# Mutations at an antibody interface with a Nitrosomonas protease

The starting design was an antibody Fv modelled against an ATP-dependent zinc protease from Nitrosomonas, possibly a single domain of it.

Target: MNLFFKNKFFLCTFFLLAMEINAPAEALDGPSAALEQIDTHKKVISPEEYFWIEGQARFSARIDSGAKSTSIHAIDIEVEDAAESMMDNVGKQVSFTIMNEEGDTWSLSRRISSVTQVRNSQGVEYRYNVPLRLGWNNINKTVDVNLRDRSKMTYKLLIGRDWMNREVVIDLEQ

Starting design: VH: QVQLVQSGAEVKKPGESVKVSCKASGYNVEKYSLHWVRQAPGQGLEWMGWILLALGITQYNEKFKGRVTITADKSTSTAYMELSSLRSEDTAVYYCARLTIFNGYWGQGTTVTVSS VL: DIQMTQSPSSLSASVGDRVTITCKASQNSGIYYAWYQQKPGKAPKLLISSLSRLTSGVPSRFSGSGSGTDFTLTISSLQPEDFATYFCQQHYGSLFTFGQGTKVEIK

Predicted starting complex, target first:
Amino acid sequence: MNLFFKNKFFLCTFFLLAMEINAPAEALDGPSAALEQIDTHKKVISPEEYFWIEGQARFSARIDSGAKSTSIHAIDIEVEDAAESMMDNVGKQVSFTIMNEEGDTWSLSRRISSVTQVRNSQGVEYRYNVPLRLGWNNINKTVDVNLRDRSKMTYKLLIGRDWMNREVVIDLEQ
Amino acid sequence: QVQLVQSGAEVKKPGESVKVSCKASGYNVEKYSLHWVRQAPGQGLEWMGWILLALGITQYNEKFKGRVTITADKSTSTAYMELSSLRSEDTAVYYCARLTIFNGYWGQGTTVTVSS
Amino acid sequence: DIQMTQSPSSLSASVGDRVTITCKASQNSGIYYAWYQQKPGKAPKLLISSLSRLTSGVPSRFSGSGSGTDFTLTISSLQPEDFATYFCQQHYGSLFTFGQGTKVEIK
């Protein structure tokens, strides 16, 4: 078992879902050589980290490999020359204020890249997505971030696979 | 269509408190923050704090923390700013405002005069 | 604490003059800067947001620019209705900070 000095880092691991493509066997951690090669080319990230939005706005983030897309807590959402249908606002400028866990706020304007429909037990909700540059540990990546009300959530920023892909491996040992 | 209508002028003595109201209309007040800004005679603008009306979440300028309380009544779409332990230096016009990158909507202002 | 320092505190100019007002922030927020106009007895009016975005209905003679901590409002050809006090403003974290204002008087 190689290499992990867990006590010095909050490291995160992905489970490989599929395909234990069957490497039987040695089983006892047999595929670990391939996984270790993958791991050695990526940075290791904890399930909870600080991220910087646009290089300045610090958020405590939850790193969630179960989420496809990244979402952020936002208020004051206003579309320039808004149409009634949210889908008709794709490509228009939207202003919004992001708010972190400490209540600090930053006001931004971006073009709406898309609209996400979210179905839950209370019905259907629509949310704007906007491009934001998110940074951690000298990795900066622009992804389409879902603007939503996360006021009742502990983490005001949720990092999904859209940001994580090809960049990090989550260490789940805490 | 966005309108912010404030309560009328107040005359107070030092040591008293004042509570200024700001009724919002023409938009969904639960989705926006509302700011309080004051301006003493002949002086610049001074930010006091803001409230997110939906949840009553507030932030205050440290200068006023401990003396200012910002609240809201969602059923009437009204925000309130209460300033306690008034001093003559608190004589000012007090504004509520909805401030976004695209628009700044301001109330008409409420003059508060603190004199002995 | 972020401080905003405007220059000059006042100026006198003639109709048609180019007017430049500067604002210096004590640290670079990088996200939000605005300029407001205020006429006597009136609430402030947003002119420019996000450094250079002109608010709807504001004449094109107004422009904003800058980088880092130094920001400029320019009126390319001063008009009689531009007599006012101008404020820069920054929003960073939990702080909303206004500059002390620049009073523009017409000669």

Numbering is sequential along each chain. Binder residues carry HC (heavy chain) or LC (light chain), and unprefixed residues belong to the target. All structures and outcomes were model predictions, so experiments might show different effects on binding.

The heavy chain met an acidic loop, with HC Ser33 hydrogen bonding to Asp76, and HC Arg98, HC Thr100 and HC Asn103 converging on Glu78. HC Ile101 and HC Phe102 lay against the strands around Ser95 and Ser109. CDR-L3 followed Asp104–Ser107, and LC Arg53 formed a salt bridge with Glu80. Each trial was built on and compared with the best design so far, called the reference.

## Asp76 and the Asp149–Lys152 loop

In trial 1, HC Ser33→Asp + LC Tyr92→Trp ranked far worse. HC Ser33 had hydrogen bonded to Asp76 and LC Tyr92 had rested on Trp106, but the variant could not be placed reliably. A carboxylate beside Asp76 may have been repelled, although the bulkier tryptophan could also have been responsible.

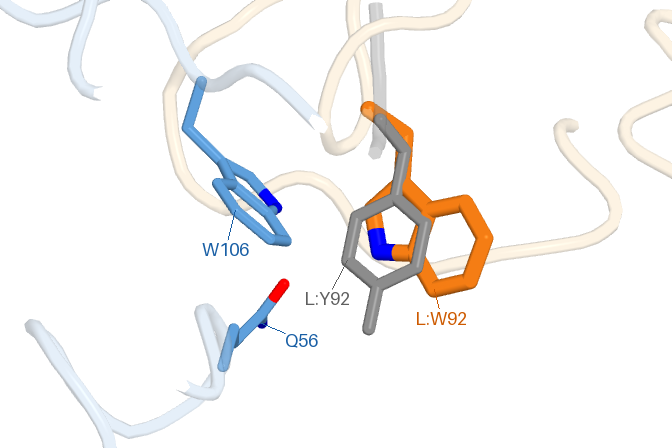
LC Tyr92→Trp near Gln56 and Trp106, overlaid on the earlier pose, with the old side chain gray, the new one orange and target residues blue. Each close-up shows one of several predicted models, with close polar atoms joined by dashes; the text counts only contacts that most of the models share.

Predicted affinity rose with HC Leu55→Tyr in trial 2, and this variant became the reference. Leucine had reached only Ser151. In a shifted pose, tyrosine lay against Asp149, Ser151 and Lys152 and hydrogen bonded to Asp149, suggesting that a longer, polar-tipped side chain suited this loop.

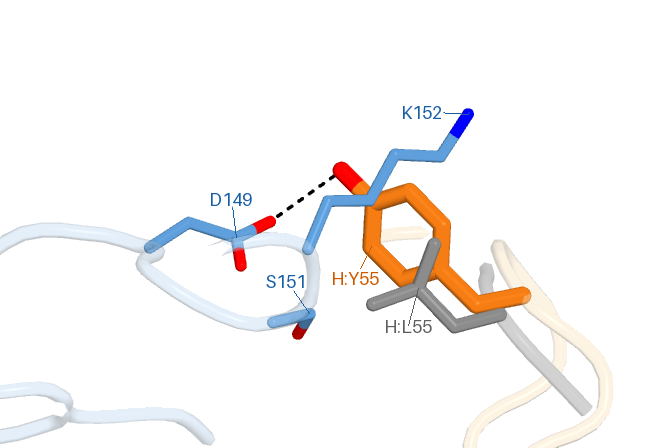
HC Leu55→Tyr with Asp149, Ser151 and Lys152, the old binder overlaid on the new pose.

HC Tyr55→Asn + LC Ile31→Leu, in trial 3, was predicted to be neutral and was not kept. The asparagine only grazed Ser151, while the leucine retained Gln56 and Trp106 and added Leu108. Either the changes offset each other or the tyrosine's contacts mattered less than they appeared to.

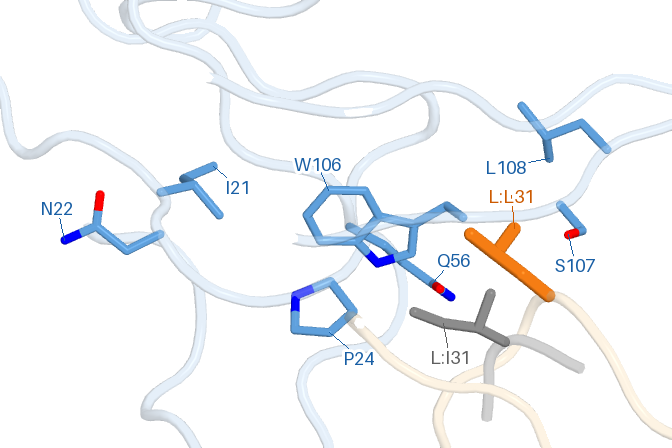
LC Ile31→Leu near Gln56, Trp106 and Leu108.

## CDR-H3 and the surrounding loops

Trial 4, HC Phe102→Gln + LC Ser50→Leu, made the modelled interaction far weaker. The phenyl ring had spanned Glu78–Glu80 and Gln93–Ser95, whereas glutamine touched only Glu80 and Ser95, hydrogen bonding to the latter. The leucine merely brushed Ser95 and Ser109. Loss of the ring's broad packing was the likelier cause, though it was not tested alone.

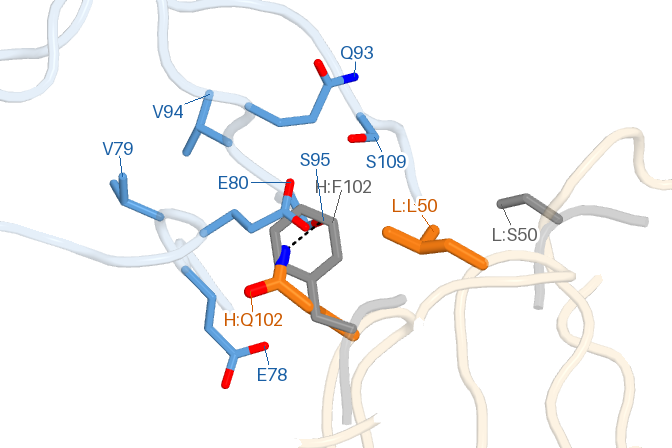
HC Phe102→Gln + LC Ser50→Leu with Glu78–Glu80, Gln93–Ser95 and Ser109.

LC Ser29→Ile ranked worse in trial 5. Neither side chain held a stable contact in this comparison, so the effect was presumably indirect. The pose moved, and the hydrogen bonds from the HC Ile101 backbone to Ser95 and from LC His91 to the Thr105 backbone disappeared, although some packing was gained elsewhere.

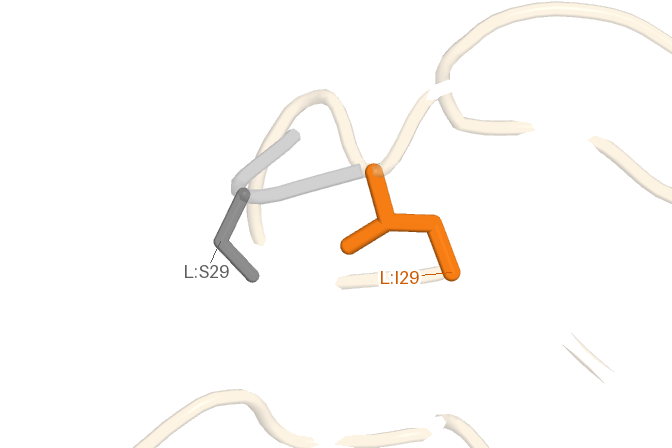
LC Ser29→Ile, the old binder overlaid on the new pose, with no target residue near enough to draw.

With HC Tyr55→Ser + LC His91→Ser in trial 6, predicted affinity fell. Neither serine engaged the target, removing both the contacts with the Asp149 loop and the histidine's hydrogen bonds to Thr105. The backbone pairing of LC Gly93 with Thr105 also broke. Since asparagine had been tolerated at HC 55, the histidine was the more likely loss.

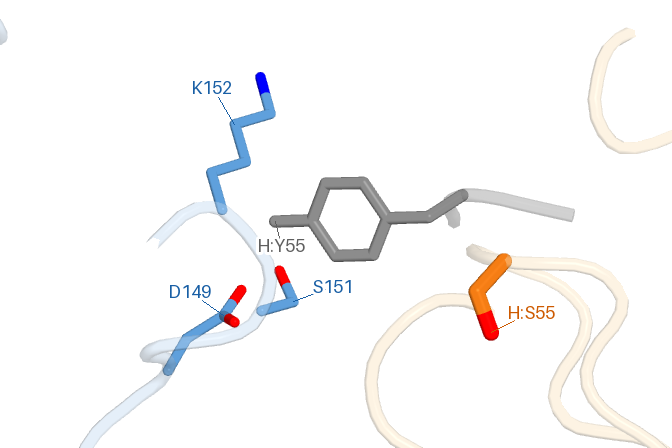
HC Tyr55→Ser beside Asp149, Ser151 and Lys152.

Trial 7 combined LC Ile31→Leu + LC Tyr33→Met and ranked about level with the reference, which was retained. Leucine packed against Gln56 and Trp106 as its isomer had, and neither residue at LC 33 made a lasting contact.

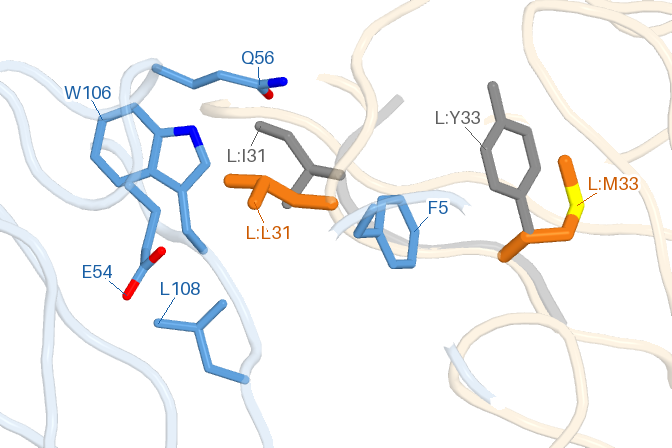
LC Ile31→Leu + LC Tyr33→Met near Gln56, Trp106 and Leu108, the old binder overlaid on the new pose.

HC Ile101→Ser + LC Ser50→Leu was predicted to be deleterious in trial 8. The serine kept the backbone hydrogen bond to Ser95 and added one from its side chain, but gave up isoleucine's packing along Ser107–Ser109. The leucine reached Ser109. Polar bonding seemed a poor substitute for nonpolar bulk, although LC Leu50, shared with trial 4, may have contributed to both results.

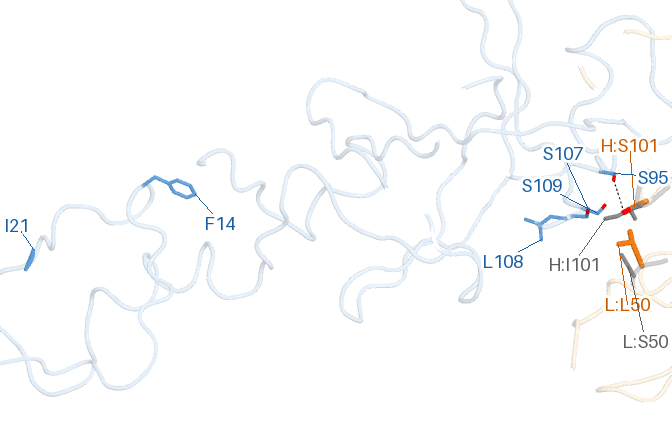
HC Ile101→Ser + LC Ser50→Leu with Ser95 and Ser107–Ser109.

In trial 9, the modelled interaction became much weaker with HC Arg98→Tyr + HC Asn103→Arg. The tyrosine lost the salt bridge to Glu78 and scarcely reached the acidic loop. The new arginine replaced asparagine's hydrogen bond with its own salt bridge to Glu78, so the placement of the charge, and not just its presence, probably mattered.

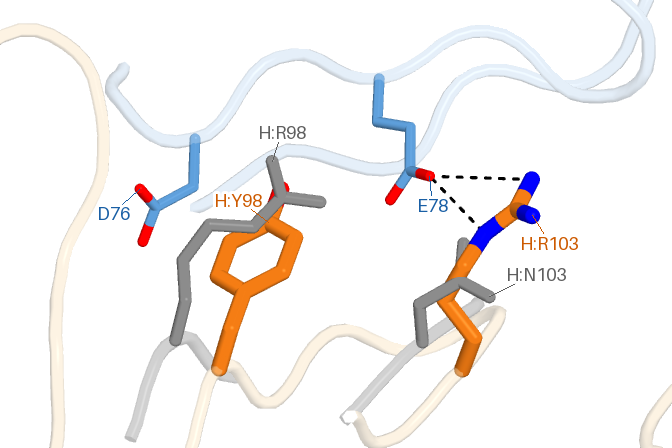
HC Arg98→Tyr + HC Asn103→Arg beside Asp76 and Glu78.

## Gln56 and the acidic loop

LC Ile31→Ser left predicted affinity essentially unchanged in trial 10 and was not adopted. Serine lost Trp106 and only skimmed Gln56, implying that isoleucine's packing there contributed little.

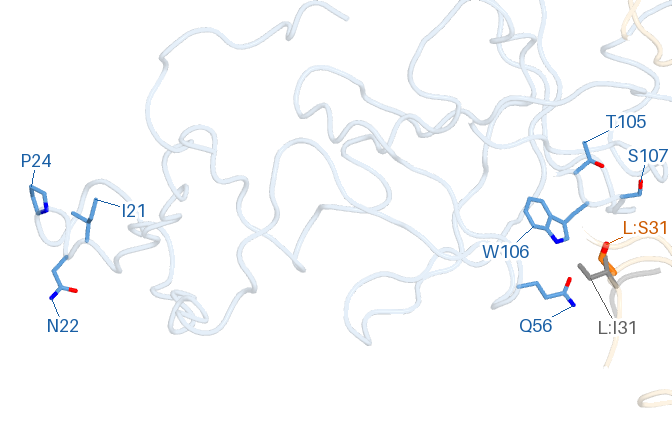
LC Ile31→Ser near Gln56 and Trp106.

Trial 11, HC Tyr32→Phe + LC Gly30→Ile, ranked better and supplied the new reference. Without the hydroxyl, the ring lost its hydrogen bond to the Ile77 backbone but extended its packing from Asp76 to Ile77 and Glu78. Isoleucine reached Gln56, which glycine had not, and the shifted pose gave HC Lys31 a salt bridge to Asp149. Any of these changes could have helped.

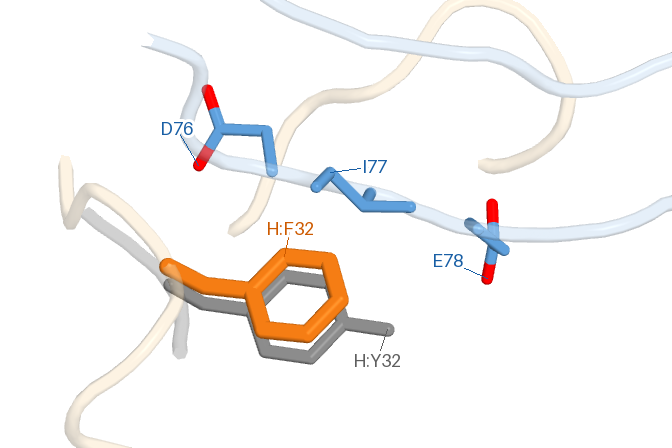
HC Tyr32→Phe against Asp76, Ile77 and Glu78.

LC Ser29→Ala + LC Ile30→Ser was predicted to be neutral in trial 12, so the reference stood. Position 29 remained at the fringe of Gln56, and position 30 lost most of its packing there, while the LC Ile31 backbone gained a hydrogen bond to it. This tolerance pointed towards HC Phe32 as the source of the preceding gain, without establishing it.

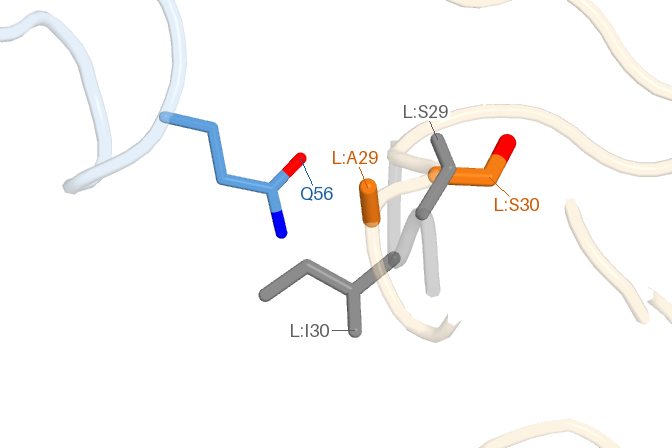
LC Ser29→Ala + LC Ile30→Ser near Gln56, the old binder overlaid on the new pose.

In trial 13, LC Tyr92→Ser ranked about the same and was set aside. Tyrosine had packed against Trp106 and hydrogen bonded to the Gln56 backbone, whereas serine hydrogen bonded to Trp106. An aromatic ring was apparently dispensable here.

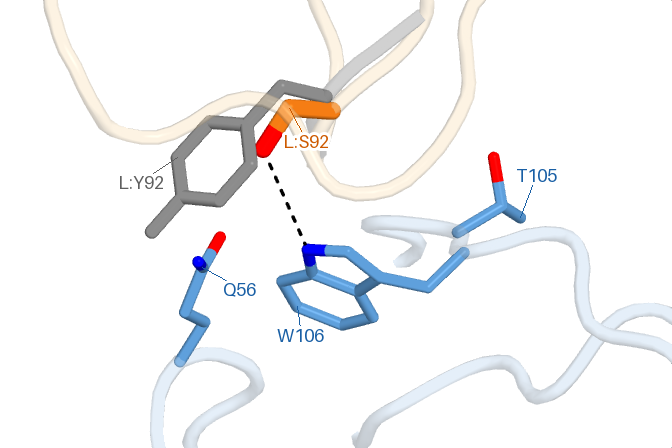
LC Tyr92→Ser with Gln56, Thr105 and Trp106.

## CDR-H2 and the Gly103–Trp106 strand

The modelled interaction grew stronger in trial 14 with HC Leu52→Tyr + LC Thr55→Leu, and both mutations passed into the reference. Tyrosine preserved leucine's packing against Ile75 and also reached Asp149, forming a hydrogen bond, while HC Lys31 and HC Tyr55 lost their bonds to that aspartate. Neither residue at LC 55 engaged the target, making the tyrosine the more plausible contributor.

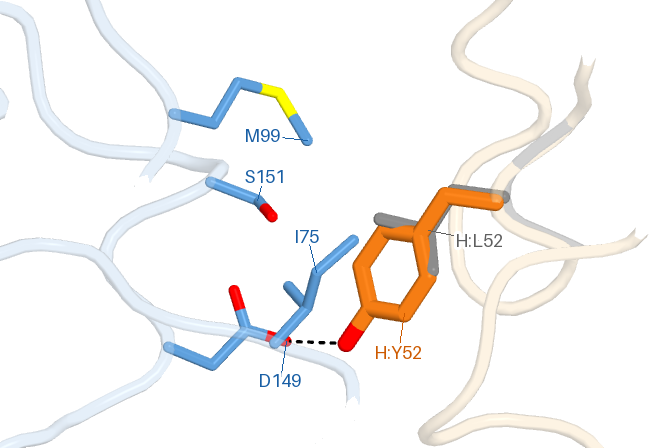
HC Leu52→Tyr with Ile75, Met99, Asp149 and Ser151.

LC Gly93→Arg, in trial 15, brought no clear change in predicted affinity and was not kept. The backbone bonds to Thr105 survived, and arginine added a salt bridge to Asp104 and packing against Trp106. LC Tyr92, however, lost its contacts with Gln56 and Trp106, which may have cancelled the gain.

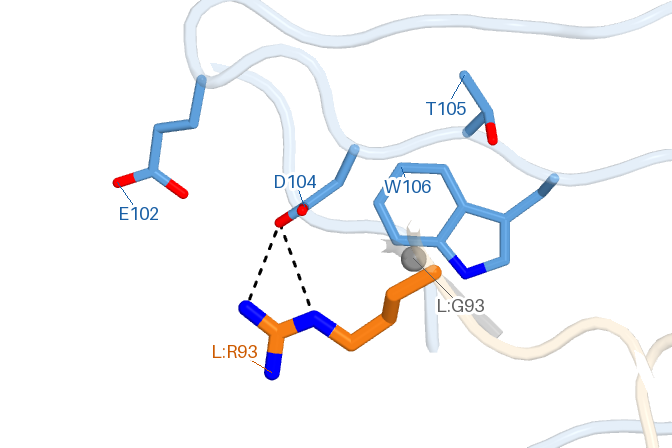
LC Gly93→Arg beside Asp104, Thr105 and Trp106.

Trial 16, LC Ile30→Tyr + LC Gly93→Lys, was predicted to be neutral and left the reference in place. Tyrosine held on to Gln56 and exchanged Glu54 for Trp106. Lysine kept the backbone bonds to Thr105 and lay against Asp104 and Trp106 without a salt bridge. LC Tyr92 again lost its contacts, suggesting that these neighbours competed for the same surface.

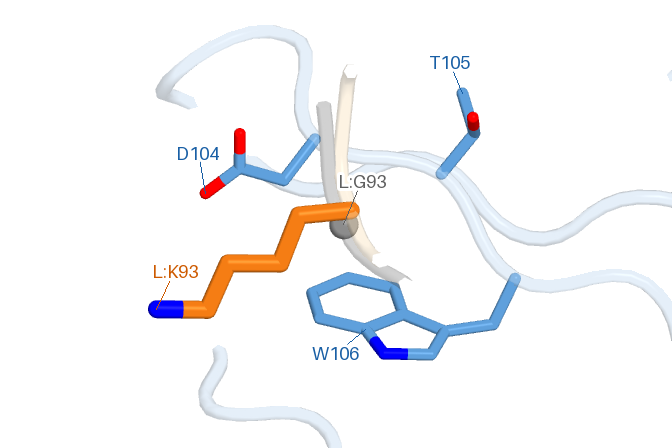
LC Gly93→Lys beside Asp104, Thr105 and Trp106.

HC Trp50→Tyr ranked on a par with the reference in trial 17 and was not carried forward. The smaller ring still covered Met99 and Thr105 and added a hydrogen bond to the Gly103 backbone, while the LC Ser94 backbone lost its bond to Asp104. Either aromatic residue seemed adequate.

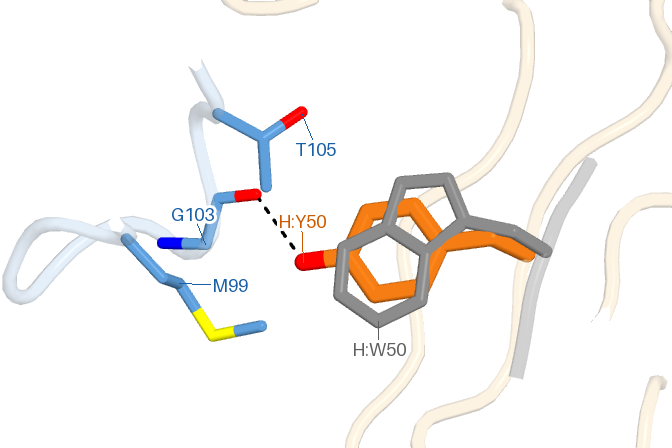
HC Trp50→Tyr with Met99, Gly103 and Thr105.

## The interface as a whole

The best design was that of trial 14, carrying HC Tyr32→Phe + HC Leu52→Tyr + HC Leu55→Tyr + LC Gly30→Ile + LC Thr55→Leu. It ranked far better than the starting design, and its interface was predicted with confidence.

Final design: VH: QVQLVQSGAEVKKPGESVKVSCKASGYNVEKFSLHWVRQAPGQGLEWMGWIYLAYGITQYNEKFKGRVTITADKSTSTAYMELSSLRSEDTAVYYCARLTIFNGYWGQGTTVTVSS VL: DIQMTQSPSSLSASVGDRVTITCKASQNSIIYYAWYQQKPGKAPKLLISSLSRLLSGVPSRFSGSGSGTDFTLTISSLQPEDFATYFCQQHYGSLFTFGQGTKVEIK

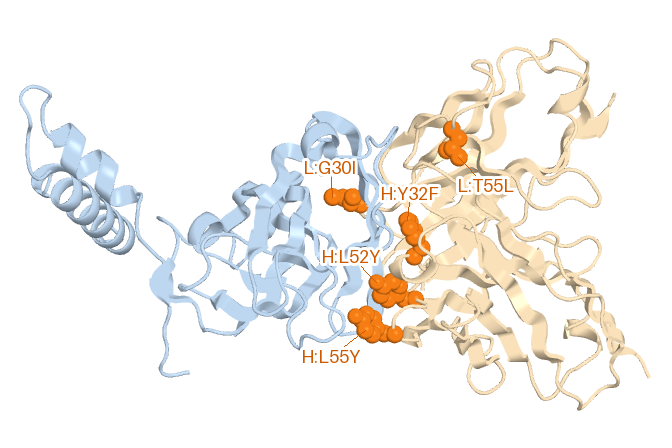
The final complex, with the target pale blue, the binder pale orange and side chains differing from the start as orange spheres.

The predictions favoured a core with arginine at HC 98 and asparagine at HC 103 facing Glu78, serine at HC 33 against Asp76, nonpolar bulk at HC 101 and HC 102, and histidine at LC 91 bonding to Thr105. These preferences were inferred from paired mutations. Gains accompanied aromatic residues around that core: phenylalanine at HC 32 along Asp76–Glu78, and tyrosines at HC 52 and HC 55 reaching the Asp149–Lys152 loop, with only the last tested alone.

LC 30, LC 31 and LC 92 tolerated serine, and basic side chains at LC 93 brought no predicted benefit. The predictions argued against isoleucine at LC 29 and, less directly, against an acid beside Asp76, relocating the arginine that faced Glu78, or trading CDR-H3 packing for polar side chains.